An aromatic side chain stands at the centre of this site: a phenylalanine on a strand of the target, a DUF3127 domain-containing protein from Prevotellaceae. The design set against it was a minibinder of 70 residues.

Target sequence: MQLELQGQTIPNEKIIDEDTTLVIVGLNFEPGARWQFMYNGFKISMIVKDDALMQKINEGERFGKGDAIKVKLRRIQRYNKDYRTYENKSYKIIEFYEHVIPQKPLDMFKNEQ

Starting binder: SKDTRLVIANLIDQYGNKIYKKPIKVRVPKSFKPSPKVTQFDVEIDGKKYFVGIQKNKKGELDPAFRLLN

Structure prediction before any mutation:
């Protein structure tokens, strides 16, 4: 954020990098295809190019809808003068940390003998 | 402002489910057009920071929602 006391122009775009968890909603293993994720309650899409993630796929690791990945996510924001705030315009995974496969809670099986 | 309008944003959980509690009013440009892609803003209202997203609901209507920023 620029301090307005100096009268400086507000930057049109900015980049935010954050460690976060994305839930896979849709995937496509074709090169250049877009994957869909749940991010903070909203569906987003992006092209997945991260080398470490692609290497796990090439080694035969299975990824499925509902799985999560822990990543460093880059958000590119663009300033909207009418709203006087930054909008998220695009997303990129810039580092892959971990593939998380959800497990069912034990109580979901009830009292099976 | 004459180039913006107020919309009511509903609280959602991390999976996007409506919680139907403590909605907030969010000002958006009147020129904002509905899109199947979610549009997301960071918003500050009365010193509190919110993560606001606008997407179409199943009826094709604007469906603003929010989460608190940590």
């Amino acid at each position: 954020m620029q301090l307005e006391l100096q009268g400086q122009t507000i930057p049109n775009e900015k980049i935010i990098d954050e460690d976060t968890t994305l839930v896979i909603v849709g995937l496509n293993f074709e090169p250049g295809a877009r994957w869909q994720f749940m991010y903070n309650g909203f569906k987003i899409s992006m092209i997945v190019k991260d080398d470490a993630l692609m290497q796990k796929i090439n080694e035969g690791e299975r990824f499925g809808k509902g799985d999560a990945i822990k990543v460093k996510l880059r958000r590119i924001q663009r300033y909207n003068k009418d709203y006087r705030t930054y909008e998220n315009k695009s997303y990129k995974i810039i580092e892959f940390y971990e593939h998380v496969i959800p497990q069912k809670p034990l109580d979901m099986f009830k009292n099976e003998q | 402002s004459k180039d913006t309008r107020l919309v009511i944003a509903n609280l959602i959980d991390q999976y996007g489910n409506k919680i139907y509690k403590k909605p907030i009013k969010v000002r958006v440009p009147k020129s904002f057009k509905p899109s199947p892609k979610v549009t997301q803003f960071d918003v500050e209202i009365d010193g509190k920071k919110y993560f606001v997203g606008i997407q179409k609901n199943k009826k094709g209507e604007l469906d603003p929602a929010f989460r608190l920023l940590n």

At the start, the target's Phe42 was surrounded by binder residues Ile12, Val38, Phe51 and Ala65. Backbone hydrogen bonds joined binder Gln14 to target Gly41, and binder Gln40 to target Asn88. Every structure and outcome here was computed, and none was measured. Each variant was built on the current lead, the best design up to that point, and compared with it.

## Positions 38 and 51

With p.Val38Pro + p.Phe51Leu, computed binding went up, and the variant became the current lead. Loop residue Val38 had rested against target Phe42, whereas proline only grazed target Lys43. On the fourth strand, leucine kept the phenylalanine's contacts with target Tyr39 and Phe42, though not with Asn40. Binder Pro29 also met target Tyr83. A stiffer loop or a smaller hydrophobic side chain may have helped, but neither edit was tested alone.

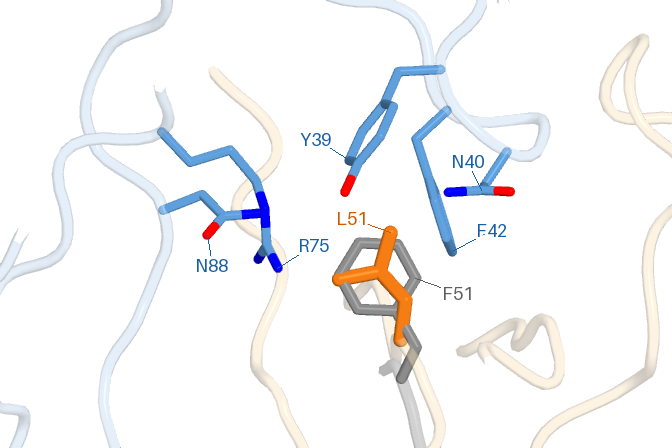
The p.Phe51Leu edit near target Tyr39, Asn40 and Phe42, with the old side chain gray, the new one orange and target residues blue. Each close-up shows one of several predicted models, with close polar atoms joined by dashes; the description keeps to bonds found in a majority of the models.

## Position 19

The edit p.Ile19Lys left computed binding about level and was not kept. Neither side chain made steady contact with the target from this loop, which probably explains why a charge could replace a hydrophobic group.

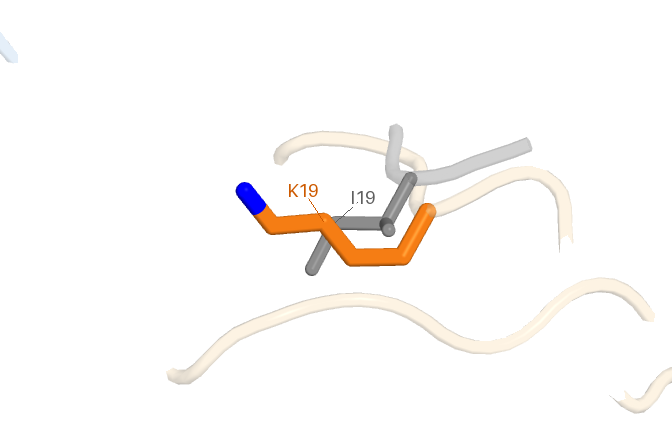
The p.Ile19Lys edit, with no target residue close enough to be drawn.

## Position 53

Computed binding went down with p.Gly53Ser, so glycine stayed. On the fourth strand, Gly53 had only brushed target Phe42. Serine pressed against the ring, while binder Gln40 lost its packing there and settled against target Asn88. The added polar side chain may have crowded a space better left to the ring.

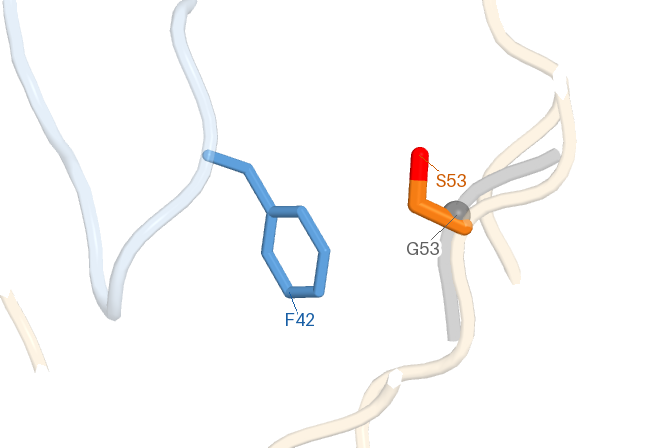
The p.Gly53Ser edit beside target Phe42.

## Position 64

The edit p.Pro64Ser raised computed binding and was carried forward. Neither residue had a steady target contact from this spot on the fifth strand. Elsewhere, binder Thr39 and Gln40 gained packing against target Glu87 and Asn88 respectively, and binder Asp42 lost its hydrogen bond to target Gln77. Proline lacks the backbone NH used in strand pairing, so serine may have helped indirectly by regularizing the binder's sheet.

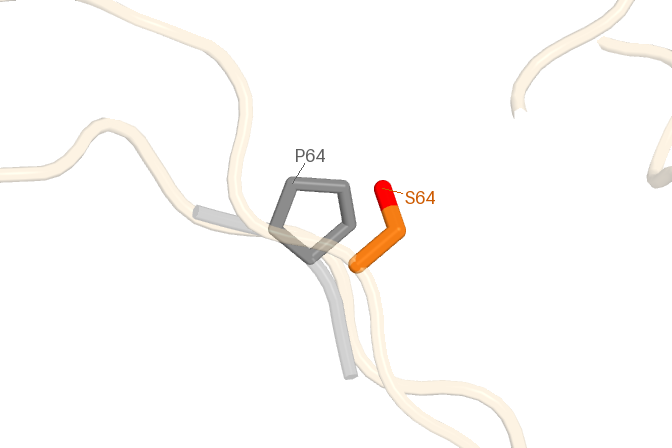
The p.Pro64Ser edit, with no target residue near enough to show.

## Position 39

After p.Thr39Tyr, computed binding fell sharply, and the edit was dropped. Threonine, on the third strand, had lain against target Glu87. Tyrosine packed against target Tyr83 and Glu87 and hydrogen-bonded to Thr85 and Glu87, but the binder shifted. Binder Ile12 left target Phe42, the backbone bond from binder Gln14 to target Gly41 broke, and so did the salt bridge from binder Asp3 to target Arg84. Accommodating the large ring apparently cost more than its local contacts returned.

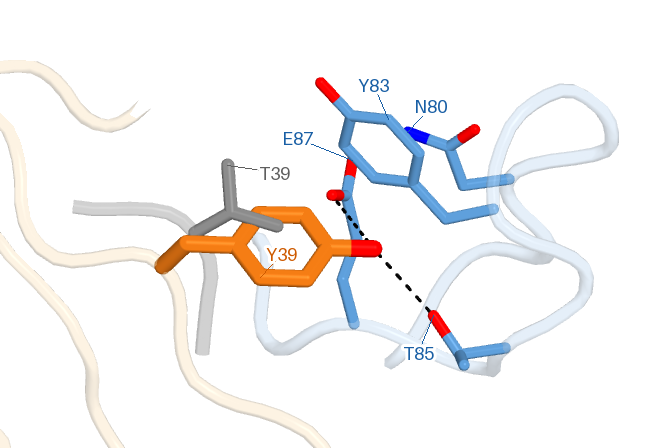
The p.Thr39Tyr edit among target Asn80, Tyr83, Thr85 and Glu87.

## Position 51

The variant p.Leu51Gln sent computed binding far down and was set aside. Leucine had packed against target Tyr39 and Phe42. Glutamine stayed against Tyr39 and formed hydrogen bonds to it and to target Asn88, but no longer packed against Phe42. Those bonds seem to have been a poor substitute for hydrophobic cover, since an amide must shed water to sit in an interface.

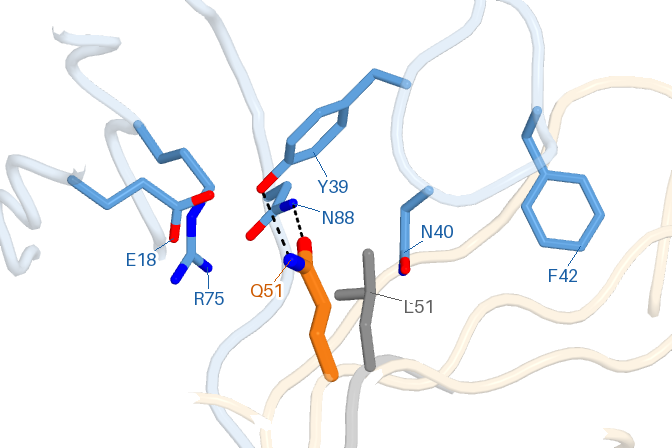
The p.Leu51Gln edit with target Tyr39, Phe42, Asn88 and their neighbours.

## Position 40

Computed binding hardly moved with p.Gln40Leu, and the current lead stood. Like glutamine, leucine on the third strand packed against target Phe42 and Asn88 and paired with the backbone of Asn88. The hydrogen bond to target Tyr91 disappeared, while binder Asp42 regained its bond to target Gln77. The backbone pairing and packing probably mattered more here than the amide.

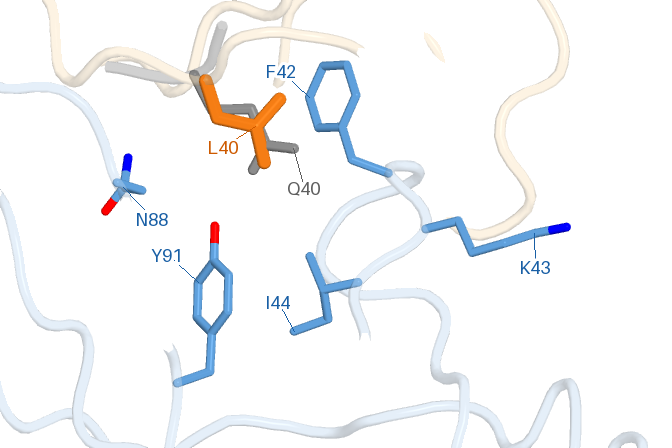
The p.Gln40Leu edit near target Phe42, Asn88 and Tyr91.

## Position 14

The edit p.Gln14Met made no real difference to computed binding and was not adopted. Both residues linked this loop to target Gly41 through a hydrogen bond between backbones, an interaction that can survive a change of side chain.

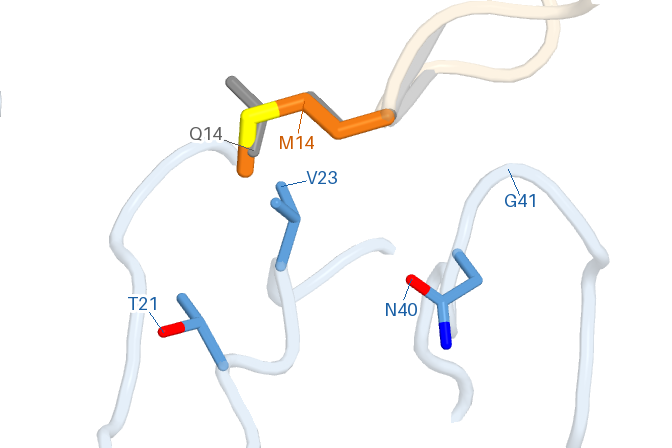
The p.Gln14Met edit near target Thr21, Val23, Asn40 and Gly41.

## Position 67

With p.Arg67Pro, computed binding dropped steeply, and arginine was retained. It had reached from the fifth strand to lie against target Asn40, whereas the variant could not be placed reliably on the target. Losing the long side chain, distorting the strand with proline, or both could have been responsible.

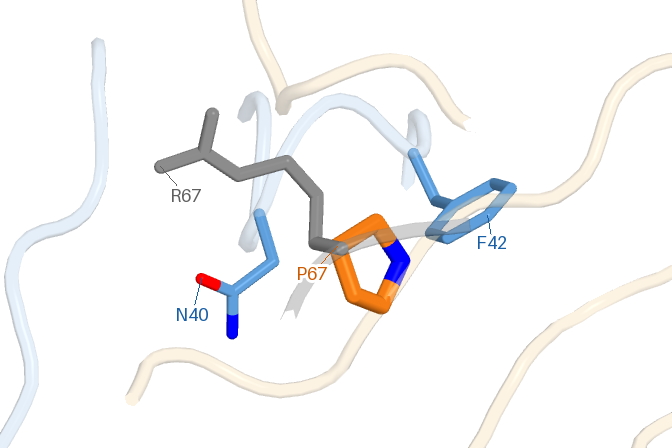
The p.Arg67Pro edit near target Asn40 and Phe42, with the variant laid onto the earlier design's pose.

## Position 55

Computed binding rose with p.Gln55Trp, which joined the current lead. Glutamine had made no lasting target contact from the fourth strand, but tryptophan packed against Gln113, the last residue of the target chain. Binder Gln14 also gained packing against target Val23, and binder Gln40 a hydrogen bond to target Asn88. The broad indole ring plausibly gave the target's tail a surface to rest on.

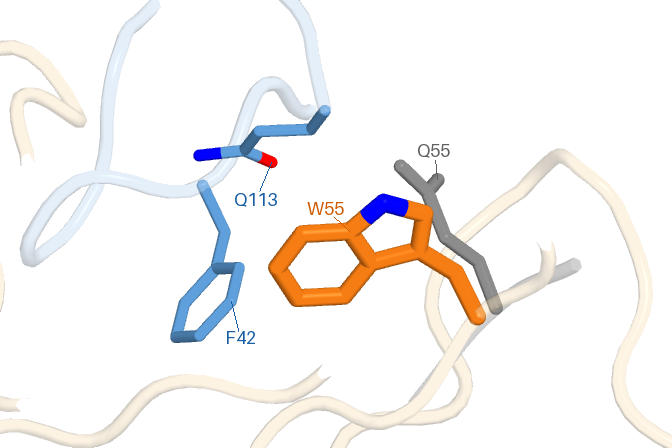
The p.Gln55Trp edit with target Phe42 and Gln113.

## Positions 38 and 39

Together, p.Pro38Gln + p.Thr39His lowered computed binding, and neither was kept. In the current lead, Pro38 now lay against target Phe42, and glutamine preserved that contact. Thr39 had packed against target Tyr83 and Glu87 and hydrogen-bonded to Tyr83. Histidine packed against and bonded to Glu87 but gave up Tyr83. The result echoed the earlier ring at position 39, although removing the proline could equally have contributed.

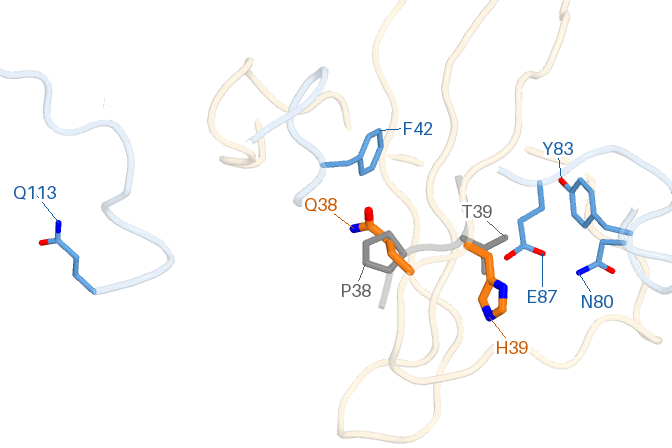
The p.Pro38Gln + p.Thr39His edits near target Phe42, Tyr83 and Glu87.

## Position 15

The variant p.Tyr15Val held computed binding roughly steady and was not taken forward. From its loop, tyrosine had touched target Val23, Leu106 and Met108. Valine kept Val23 and traded the others for target Met38, while binder Gln14 bonded to the backbone of target Thr21. This greasy patch appeared to accept hydrophobic side chains of different sizes.

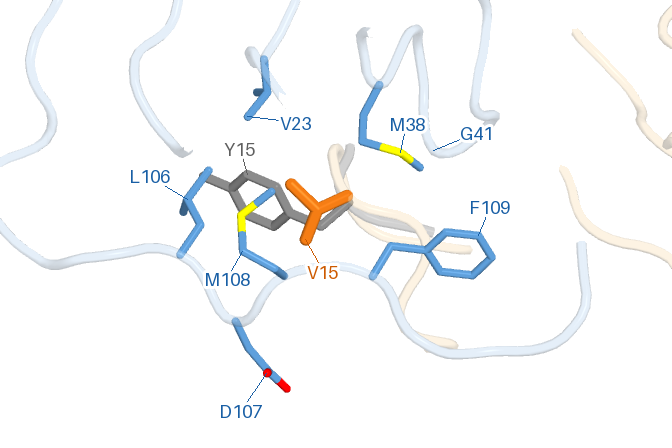
The p.Tyr15Val edit among target Val23, Met38, Leu106 and Met108.

## Position 55 again

Computed binding went down heavily with p.Trp55Leu, so tryptophan remained. Leucine lost the contact with target Gln113 and found no steady replacement, and binder Gln14 came away from target Val23. Since neither leucine nor glutamine had engaged the tail, the size and flat face of tryptophan probably counted for more than hydrophobicity alone.

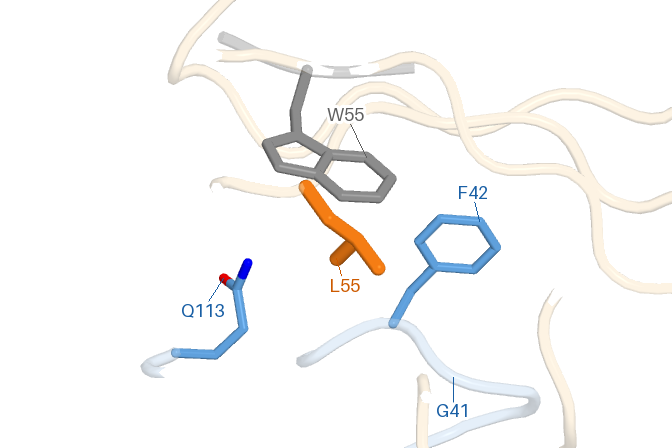
The p.Trp55Leu edit near target Gly41, Phe42 and Gln113, with the old binder laid onto the new pose.

## Position 17

The edit p.Asn17Ser brought a large fall in computed binding and was discarded. This loop asparagine had only skimmed target Asp107, Met108 and Asn111, yet with serine the model found no dependable binding arrangement. Such light contacts did not explain so large an effect.

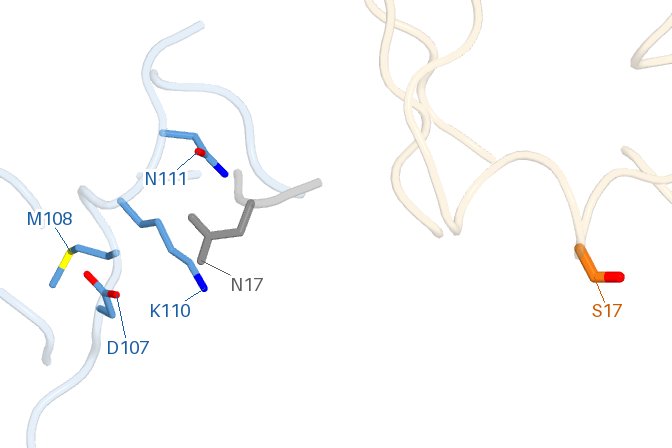
The p.Asn17Ser edit near target Asp107, Met108 and Asn111, with the variant laid onto the earlier design's pose.

## Positions 41 and 52

Under p.Phe41Val + p.Val52Ser, computed binding declined, and the current lead was unchanged. On the third strand, Phe41 had packed against target Thr85, while valine touched target Tyr83, Thr85 and Glu87. Position 52, on the fourth strand, only grazed target Phe42 before and after. Binder Gln14 lost target Val23, but other contacts formed. Both edits removed hydrophobic bulk and may have loosened the binder's sheet, though their effects could not be separated.

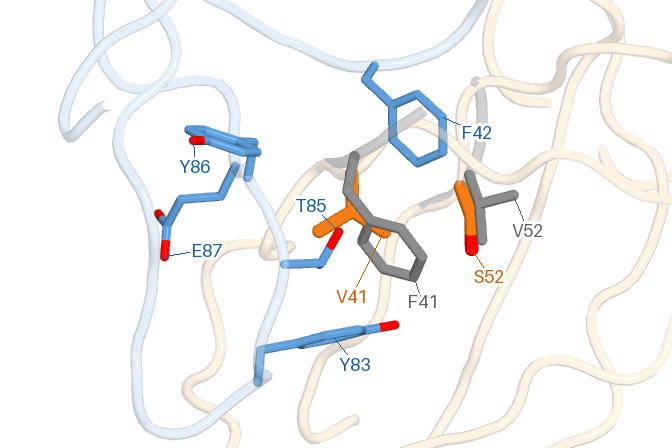
The p.Phe41Val + p.Val52Ser edits with target Phe42, Tyr83, Thr85 and Glu87.

## Position 17 again

With p.Asn17Lys, computed binding stayed about the same, and asparagine was left in place. Lysine made no steady contact, so the asparagine's faint touches on target Asp107, Met108 and Asn111 appeared dispensable. Their loss was therefore unlikely to account for the serine result, which remained unexplained.

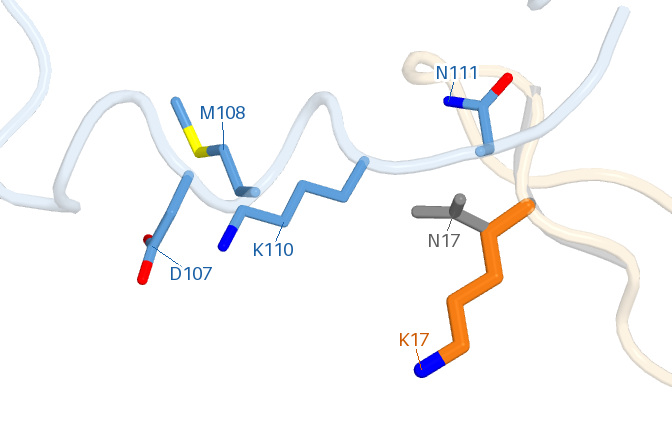
The p.Asn17Lys edit near target Asp107, Met108, Lys110 and Asn111.

## Positions 54 and 67

The pair p.Ile54Leu + p.Arg67Leu cut computed binding severely and was rejected. Ile54, on the fourth strand, had no steady target contact, while Arg67 had lain against target Asn40. The variant's position on the target was too uncertain to read contacts from. This second setback on replacing Arg67 suggested that it mattered, but the edit at 54 might also have disturbed the fold.

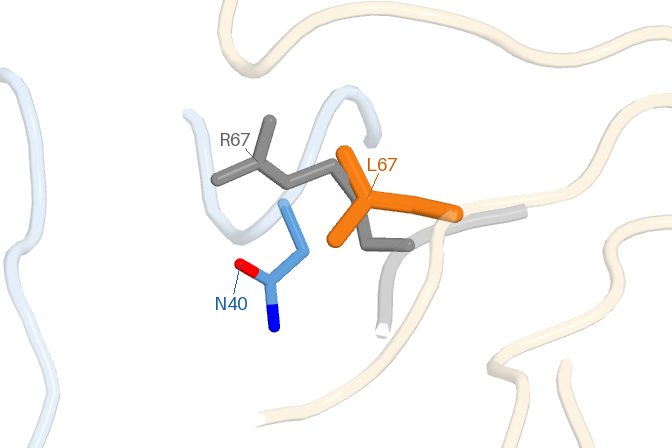
The p.Arg67Leu edit beside target Asn40.

## Positions 18 and 65

Computed binding sank a long way with p.Lys18Tyr + p.Ala65Gln, and both edits were left behind. Loop residue Lys18 had brushed target Asn111, whereas tyrosine made no steady contact. On the fifth strand, glutamine packed against target Phe42 as alanine had. Binder Gln14 lost target Val23, and binder Pro29 lost target Arg84. A larger polar group may have crowded Phe42, as suspected at position 53, but this pair did not isolate that effect.

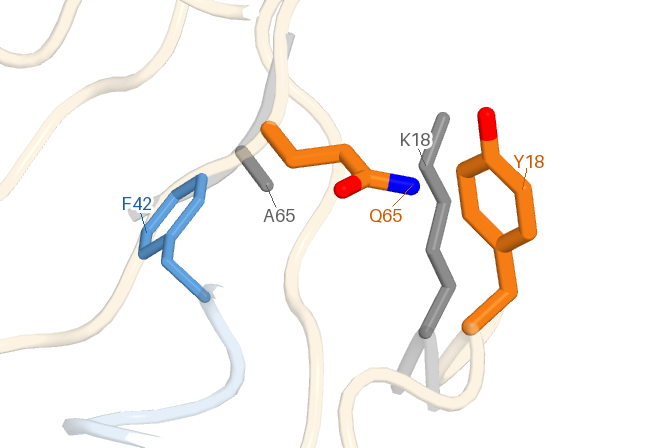
The p.Lys18Tyr + p.Ala65Gln variant, with target Phe42 drawn.

The best design overall carried p.Val38Pro + p.Phe51Leu + p.Gln55Trp + p.Pro64Ser. Its computed binding was far above that of the starting binder, and its interface was predicted with confidence.

Final binder: SKDTRLVIANLIDQYGNKIYKKPIKVRVPKSFKPSPKPTQFDVEIDGKKYLVGIWKNKKGELDSAFRLLN

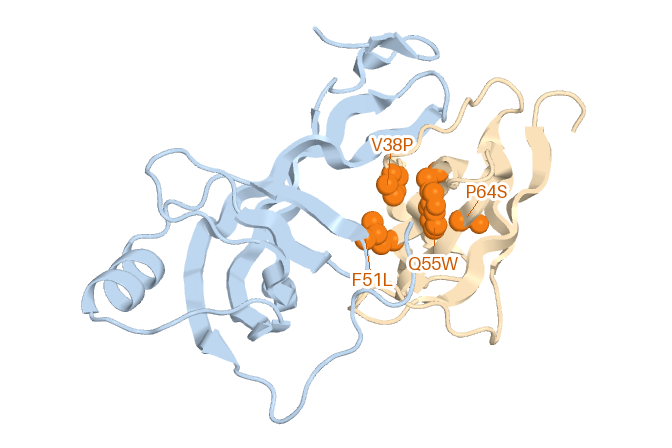
The whole final complex, with the target pale blue, the binder pale orange and the side chains that differ from the start as orange spheres.

For this target, the predictions favor a close, largely hydrophobic enclosure of its Phe42, formed by binder Ile12, Pro38, Leu51 and Ala65, with glycine leaving room at 53. Backbone hydrogen bonds from binder positions 14 and 40 to target Gly41 and Asn88 flank that centre, and both positions tolerated a nonpolar side chain.

Farther out, the predictions favor tryptophan at binder position 55 against target Gln113, a compact threonine at 39 against target Tyr83 and Glu87, and serine over proline at 64. Binder position 15 accepted either tyrosine or valine against target Val23. Arg67 against target Asn40 appears worth preserving, and the final model also had salt bridges from binder Asp3 and Asp42 to target Arg84 and Arg75 respectively.

The predictions argue against polar replacements around target Phe42, most clearly at binder positions 51 and 53 and tentatively at 65. They also disfavor a bulky ring at 39, leucine at 55, proline at 67 and, for unclear reasons, serine at 17. New hydrogen bonds did not raise computed binding when they came at the expense of packing against Phe42.